# Reshaping a nanobody against a phage tail assembly chaperone

The nanobody covers a largely helical surface of a phage tail assembly chaperone, where tryptophans and aliphatic side chains lie among charged and polar groups. All structures and binding effects described here are computed, and none is measured.

Target sequence: MAAKKLNLKALASSATAGFRTKSVTVAEWEGVAVVLREPSSMAWVEWRQIIKPGEDEAAGKPPSAAQEARRNIDADVVLFIDVLLDEDGQHVFTAEDKELVAGIYGPVHARLLKQALDLSTSPEDAEKKPESQTPNS

Starting nanobody: QLQLVESGGGLVQAGGSLRLSCTASGSADLMGWFRQGPGKEREFVAVIVGKRGRTYYVDSVKGRFTISRDNAKNTLYLQMNSLKSEDTAVYYCAARNFLNAEAYRYWGKGTRVTVSS

Structure prediction before any mutation:
């Protein structure tokens, strides 16, 4: 096993590099600590592809209530997977876990996602506020 | 039941500006604007997500339109500058909450924007 060495590529490629983060304790999960991070640009790209009308809907075929609910779950799940890290800064879930996470997705997951989204600053707010201010919650 | 009411539409010359408002009867995690032009399907315009307001725009309006929200008044805005004839559409406000997997996207009745040359 090679000794750990400082590697600029590995450091800059870590899941937390270049992101705002927040450590939270999840009471419903026996008090475990997790790290929430703001969503990556690629997660927002995937999210946008899910929420925009598909070709069938553009042709005038509206989705059922169940199809809309599933679309919302799938969109939230791709963001949730991207933002949830363990204490070592590693993703808890991966893209291969999407169906698993969609099947268990509930109020705790939604709360965590909302907290992660609250780390982001809008482009309008960023232009108006000094960089030295840090967001809460 | 979240209710959305749009206002601010009207007739404007190309190159002009309009500001749309959408007042919600309660808070929403995700709010956005969609539009439907003559003979076209409804298309995404802009969205603001979360209380801190991450924004995303369709490419055709970037740099010209600005979405914003006033959380205390539950009001969403769309500042539309440098308007073009292709921006002619009925503009719809939409909203959703992340709580509950079955949360619906709520829609207003729309406000008409006509851009004349």
């Amino acid at each position: 096993m090679a000794a750990k060495k400082l590697n600029l590529k590995a450091l800059a490629s870590s899941a937390t590099a270049g992101f705002r983060t927040k450590s939270v304790t999840v009471a419903e999960w026996e008090g475990v600590a997790v790290v929430l991070r703001e969503p990556s640009s690629m997660a927002w790209v995937e999210w946008r592809q899910i929420i925009k009308p598909g070709e069938d809907e553009a042709a005038g075929k509206p989705p059922s209530a169940a199809q809309e609910a599933r679309r919302n779950i799938d969109a939230d799940v791709v963001l949730f997977i991207d933002v949830l890290l363990d204490e070592d800064g590693q993703h808890v879930f991966t893209a291969e876990d999407k169906e698993l996470v969609a099947g268990i997705y509930g109020p705790v997951h939604a709360r965590l996602l909302k907290q992660a989204l609250d780390l982001s600053t809008s482009p309008e707010d960023a232009e108006k506020k000094p960089e030295s201010q840090t967001p809460n919650s | 039941q979240l209710q959305l009411v749009e206002s601010g539409g009207g007739l404007v010359q190309a190159g002009g500006s309009l500001r749309l408002s959408c007042t919600a009867s309660g808070s929403a995690d995700l709010m956005g604007w969609f539009r439907q032009g003559p003979g076209k399907e409804r298309e995404f315009v802009a969205v603001i997500v979360g209380k801190r307001g991450r924004t995303y725009y369709v490419d055709s309006v970037k740099g010209r339109f600005t979405i914003s929200r006033d959380n205390a008044k539950n009001t969403l805005y769309l500042q539309m500058n440098s308007l073009k004839s292709e921006d002619t559409a009925v503009y719809y406000c939409a909203a959703r909450n992340f709580l509950n997997a079955e949360a619906y996207r709520y829609w207003g009745k729309g406000t008409r924007v006509t851009v004349s040359s």

Numbering runs sequentially along each chain, without an antibody scheme. Initially, the binder's CDR1 reaches target Trp47 and Lys114, its CDR2 region covers Trp44, and its CDR3 meets Asn72, Asp76 and Leu117. Every replacement is made in the binder and judged against the parent sequence, meaning the best design so far.

## Round 1

Lys51→Tyr with Phe98→Asn gives a poorer predicted binder. In the parent sequence, CDR2's Lys51 lies against target Asp118, and CDR3's Phe98 against target Asp76 and Leu117. The variant cannot be placed reliably, so lost hydrophobic packing is only a possible cause.

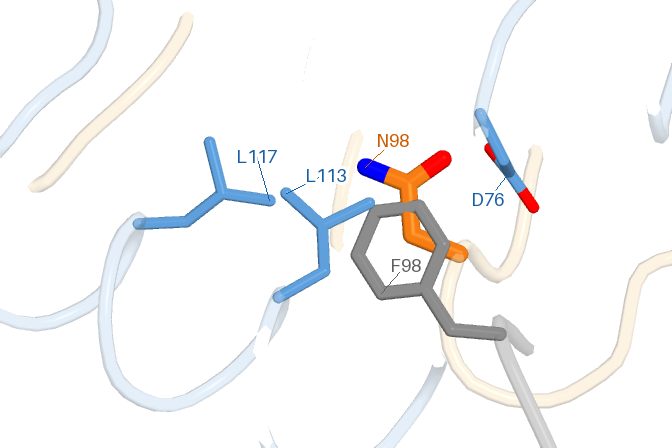
Phe98→Asn near target Asp76, Leu113 and Leu117, with the old side chain gray, the new one orange and target residues blue. The close-ups each come from a single predicted structure, whose polar contacts are dashed; the text counts only contacts that most of the models share.

## Round 2

Thr55→His with Tyr56→Gln leaves computed binding about level. Binder Thr55 has no lasting contact, while Tyr56 rests on target Trp44 and Arg48. The variant's placement is uncertain, leaving it unclear why losing the ring is tolerated. The parent sequence stays.

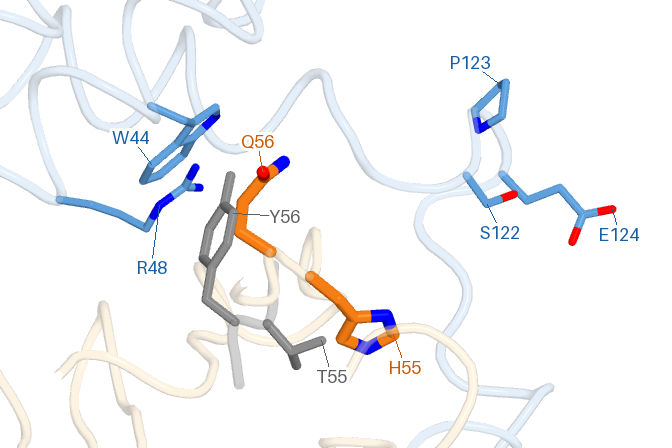
Thr55→His and Tyr56→Gln, with target Trp44, Arg48 and Ser122.

## Round 3

Leu30→Met with Ala103→Ser is computed to be roughly neutral and is not kept. In CDR1, Met30 only grazes target Trp47, where leucine packs. Ser103 meets target Ala69, whereas Ala103 has a backbone hydrogen bond to target Asn72. The binder shifts and its Tyr56 leaves target Trp44, suggesting a different but comparable fit.

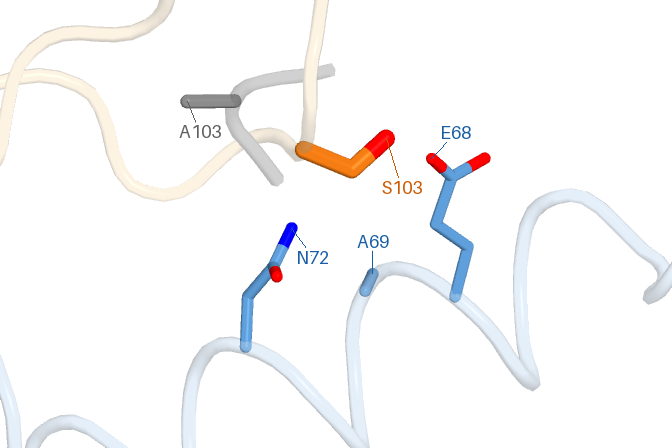
Ala103→Ser beside target Glu68, Ala69 and Asn72.

## Round 4

With Val49→Trp, Lys51→Asn and Arg52→Leu, computed binding goes down. Binder Val49 normally nestles against target Trp44 and Trp47, Lys51 meets Asp118, and Arg52 skims the target's Ser120 loop. No dependable pose emerges. Tryptophan may crowd the site, but CDR2 also loses two positive charges.

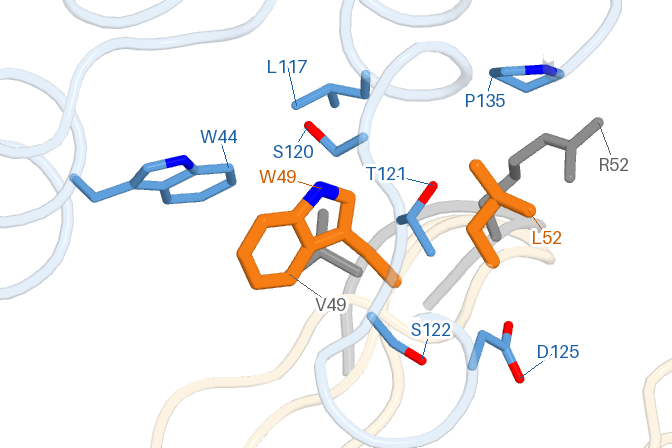
Val49→Trp and Arg52→Leu overlaid on the parent's pose, with target Trp44, Leu117 and Ser120.

## Round 5

Lys51→Asn with Arg96→Ser is computed to be unfavorable. CDR3's Arg96 lies along target Asn72 and forms a salt bridge with Asp76, which short, neutral serine cannot reproduce. Binder Lys51's contact with target Asp118 may matter too, and the variant's geometry is unresolved.

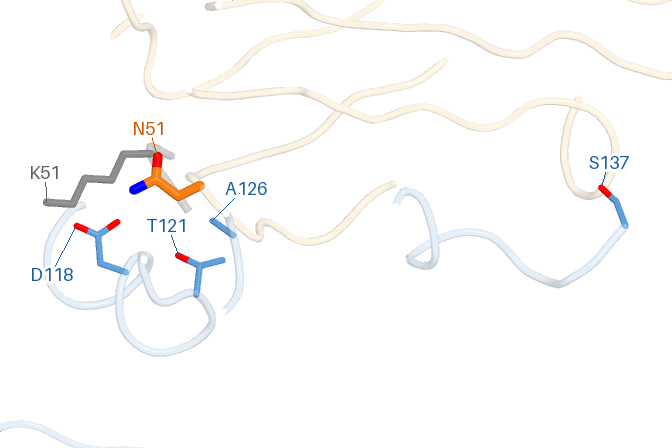
Lys51→Asn near target Asp118 and Thr121.

## Round 6

Phe98→Arg alone makes a poorer predicted binder. Arginine could in principle pair with target Asp76, but no convincing arrangement appears. The original ring also covers target Leu117, so this spot probably suits a hydrophobic side chain better than a charge.

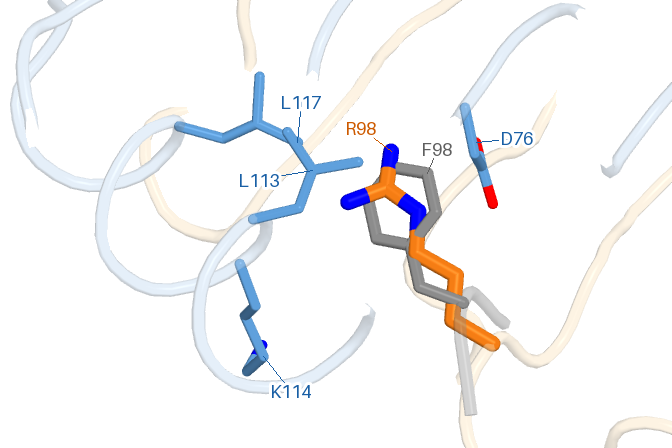
Phe98→Arg among target Asp76, Leu113, Lys114 and Leu117.

## Round 7

With Arg54→Gly, computed binding goes up sharply, and this becomes the parent sequence. CDR2's Arg54 leans on target Trp44, whereas glycine just brushes that helix. The binder repositions: its Tyr56 gains target Ile51 and Lys52, while its Asp29 and Leu30 lose packing on target Lys114 and Trp47. Removing the long side chain, or freeing the backbone, plausibly lets the binder settle better.

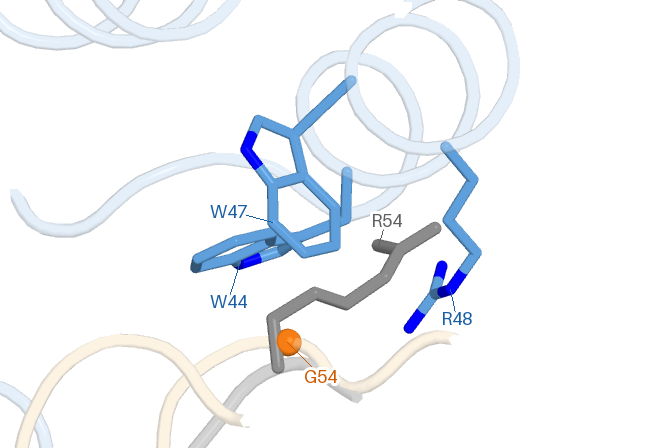
Arg54→Gly by target Trp44, Trp47 and Arg48, with the old binder overlaid on the new pose.

## Round 8

Phe98→Leu with Leu99→Asp is computed to be favorable, and both carry forward. Leu98 covers less than phenylalanine but keeps target Leu113 and Lys114. Position 99 trades packing on target Pro107 for a salt bridge to Lys114. As the pose moves, framework Phe34 and Phe44 reach target Ile51 and Trp47. Charge pairing may help, though neither replacement is tested alone.

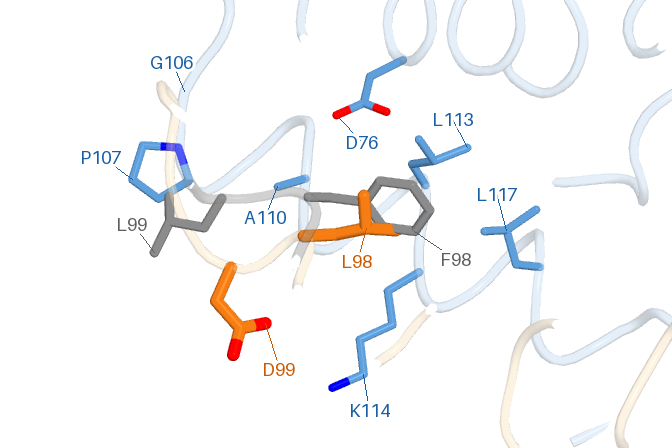
Phe98→Leu and Leu99→Asp, with target Pro107, Leu113 and Lys114.

## Round 9

Val49→Gly with Gly50→Glu yields a much poorer predicted binder. Glycine gives up valine's contacts with target Trp44 and Leu117, while Glu50 hardly reaches target Asp118. A hydrophobic gap and an acid placed near another acid could both contribute.

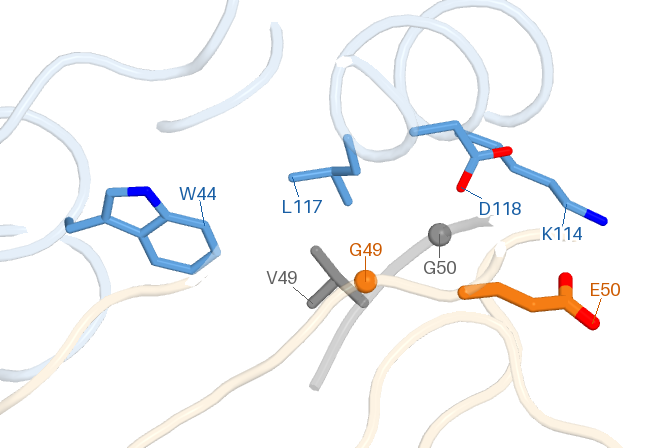
Val49→Gly and Gly50→Glu near target Trp44, Leu117 and Asp118.

## Round 10

Gly54→Arg, Leu98→Tyr and Tyr104→Ser together are computed to be strongly unfavorable. In the current parent sequence, Gly54 shares a backbone-to-backbone hydrogen bond with target Ser120. Arg54 loses it in a shifted pose, despite forming a salt bridge to target Glu38. Tyr98 hydrogen-bonds to target Asp76 but leaves Lys114, and Ser104 loses a faint contact with target Asn72. The new polar pairings apparently cannot repay the rearrangement.

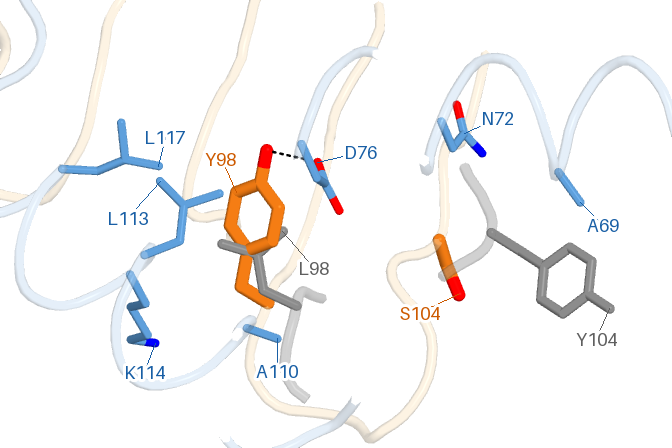
Leu98→Tyr and Tyr104→Ser, with target Asn72, Asp76 and Leu113.

## Round 11

After Val49→Arg and Arg52→Lys, computed binding goes down steeply. Binder Arg52 touches target Thr121 near the like-charged Arg20, and lysine preserves that charge. Arg49 introduces a charge where valine meets target Trp44 and Leu117. That looks costly, but no trustworthy pose results, and either replacement could be responsible.

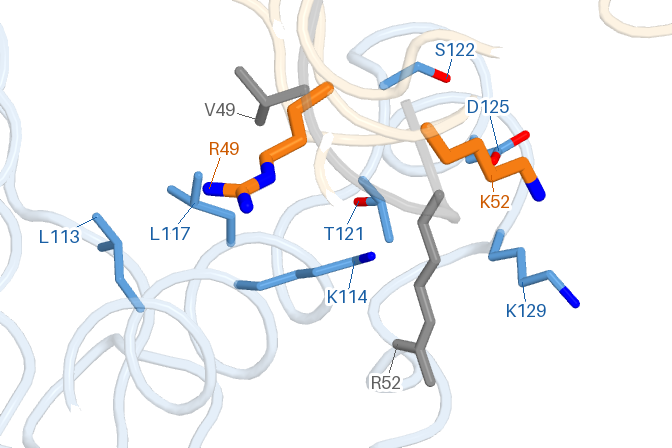
Val49→Arg and Arg52→Lys overlaid on the parent's pose, with target Lys114, Leu117 and Thr121.

## Round 12

Asp29→Asn, Lys51→Arg and Gly54→Gln produce a far poorer predicted binder. Each alters a polar anchor: Asp29's salt bridge to target Lys114, Lys51's backbone hydrogen bond to target Asp118, and Gly54's bond to target Ser120. The modelled complex is too uncertain to show which survive.

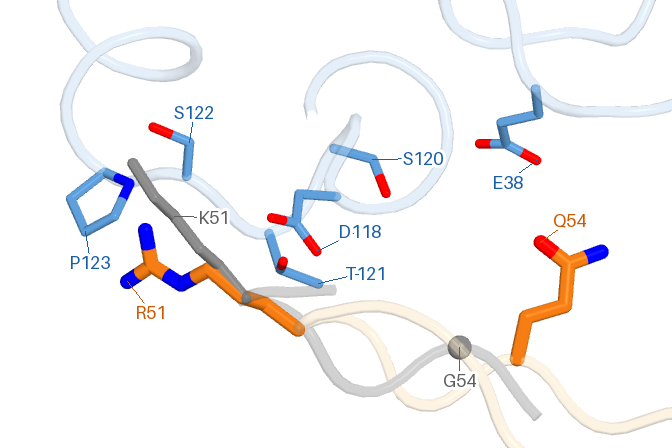
Lys51→Arg and Gly54→Gln near target Glu38, Asp118 and Ser120.

## Round 13

Leu30→Phe with Tyr56→Phe is computed to be unfavorable. Phe30 turns glancing contacts into packing against target Trp44, Trp47, Leu79 and Leu117. Phe56 keeps target Trp44 but lacks the hydroxyl for bonding to Arg48, and binder Gly54 loses its bond to target Ser120. Those losses may outweigh the added hydrophobic contact.

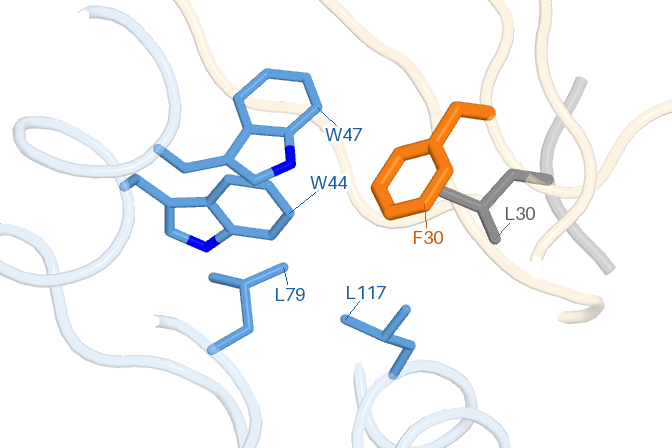
Leu30→Phe among target Trp44, Trp47, Leu79 and Leu117.

## Round 14

With Gly54→Phe alone, computed binding goes down. The ring finds target Trp44, but the backbone bond to target Ser120 disappears. The binder moves, pulling its Phe34 and Phe44 off target Ile51, Trp47 and Arg48. This supports the inference that bulk at position 54 disturbs the wider fit.

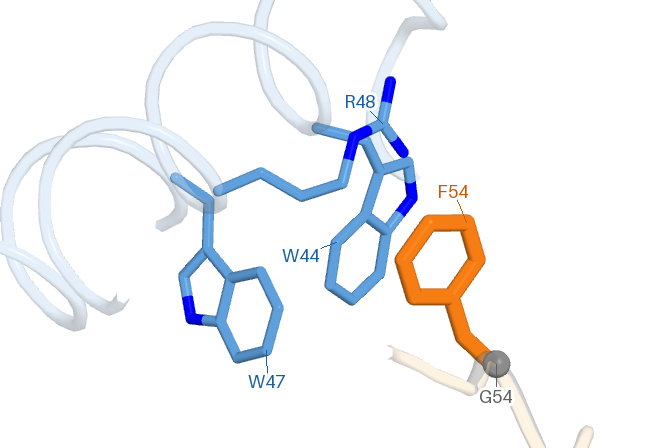
Gly54→Phe by target Trp44, Trp47 and Arg48, with the old binder overlaid on the new pose.

## Round 15

Val49→Thr, Gly54→Tyr and Leu98→Phe make a much poorer predicted binder. The more polar Thr49 loses target Trp44 and scarcely meets Leu117. Tyr54 rests against target Trp44 and Ser120 without glycine's bond, and binder Lys51 loses its bond to target Asp118. Phe98 exchanges target Lys114 for Asp76 and Leu117. A loosened CDR2 is a plausible cause.

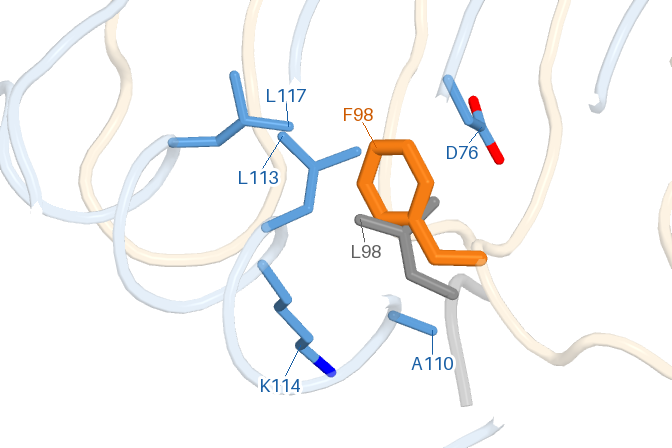
Leu98→Phe with target Asp76, Leu113, Lys114 and Leu117.

## Round 16

Arg96→Tyr, Ala103→Tyr and Arg105→Phe give a better predicted binder and a new parent sequence. Tyr96 replaces the salt bridge to target Asp76 with a hydrogen bond and packing. Tyr103 retains the backbone bond to target Asn72 and adds target Ala69, Ile73 and Tyr105. Binder Phe105 trades a hydrogen bond to Asn72 for packing on target Trp47, Ile51 and Asn72. Collectively, these CDR3 rings seem to cover more nonpolar surface while preserving polar anchors.

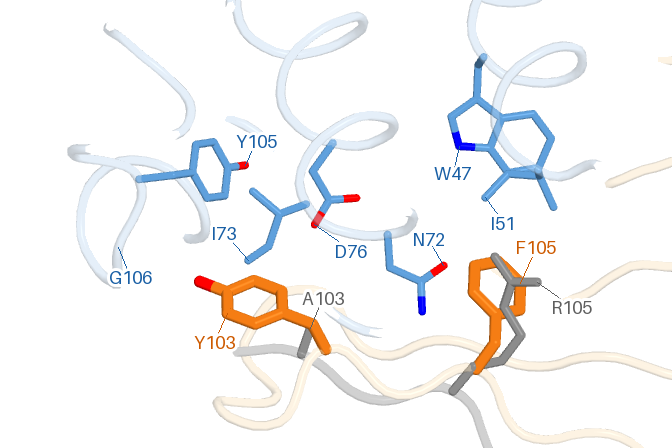
Ala103→Tyr and Arg105→Phe, with target Trp47, Ile51, Asn72, Ile73 and Tyr105.

## Round 17

With Leu30→Ile and Tyr104→Lys, computed binding goes up, and both are kept. Ile30 holds target Trp44 and Trp47 and adds Leu117, which binder Val49 releases. Lys104 only skims target Glu68, where tyrosine packs. Isoleucine's branching may fit better, or lysine may suit the nearby acid, though no salt bridge appears.

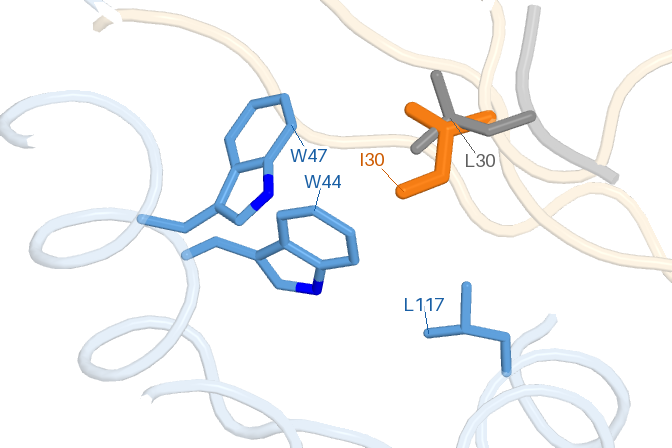
Leu30→Ile beside target Trp44, Trp47 and Leu117.

## Round 18

Arg52→Lys with Tyr96→Phe is computed to be highly unfavorable. Binder Lys52 keeps the contact with target Thr121. Phe96, lacking the hydroxyl, leaves target Asn72 and Asp76 for Trp47 and Ile51, and binder Tyr56 loses a hydrogen bond to target Trp44. Losing the Asp76 bond is the more visible explanation, but Arg52→Lys is never tested alone.

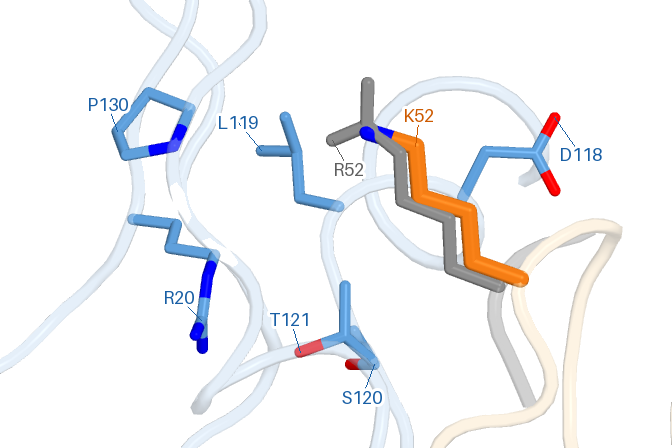
Arg52→Lys near target Arg20, Asp118 and Thr121.

## What this target wants from a binder

The best design comes from round 17 and is a far better predicted binder than the start. It carries Leu30→Ile, Arg54→Gly, Arg96→Tyr, Phe98→Leu, Leu99→Asp, Ala103→Tyr, Tyr104→Lys and Arg105→Phe, and its interface is modelled with confidence.

Final nanobody: QLQLVESGGGLVQAGGSLRLSCTASGSADIMGWFRQGPGKEREFVAVIVGKRGGTYYVDSVKGRFTISRDNAKNTLYLQMNSLKSEDTAVYYCAAYNLDNAEYKFYWGKGTRVTVSS

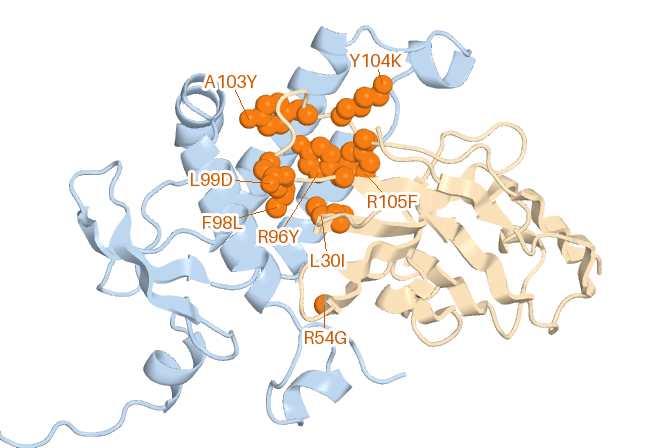
The final complex, with the target pale blue, the binder pale orange and side chains that differ from the start as orange spheres.

The predictions favor a hydrophobic center. Binder Ile30, Val47, Val49 and Leu98 supply compact aliphatic groups, and Phe34, Phe44 and Phe105 supply rings. Together they cover target Trp44, Trp47, Ile51, Leu113 and Leu117, while binder Tyr103 extends the packing to target Ala69 and Ile73.

Around that center, they favor specific polar partners: an acid at binder position 29 for target Lys114, a hydrogen-bond donor at 96 for target Asp76, and tyrosine at 56 for target Trp44 and Ser120. Backbone hydrogen bonds tie binder positions 51, 54 and 103 to target Asp118, Ser120 and Asn72, respectively.

Single replacements argue most clearly for glycine at 54 and against arginine at 98. Less directly, the combined replacements disfavor shrinking Val49 or making it polar, leaving target Asp76 without a polar partner, and adding bulk at the expense of CDR2's backbone bonds.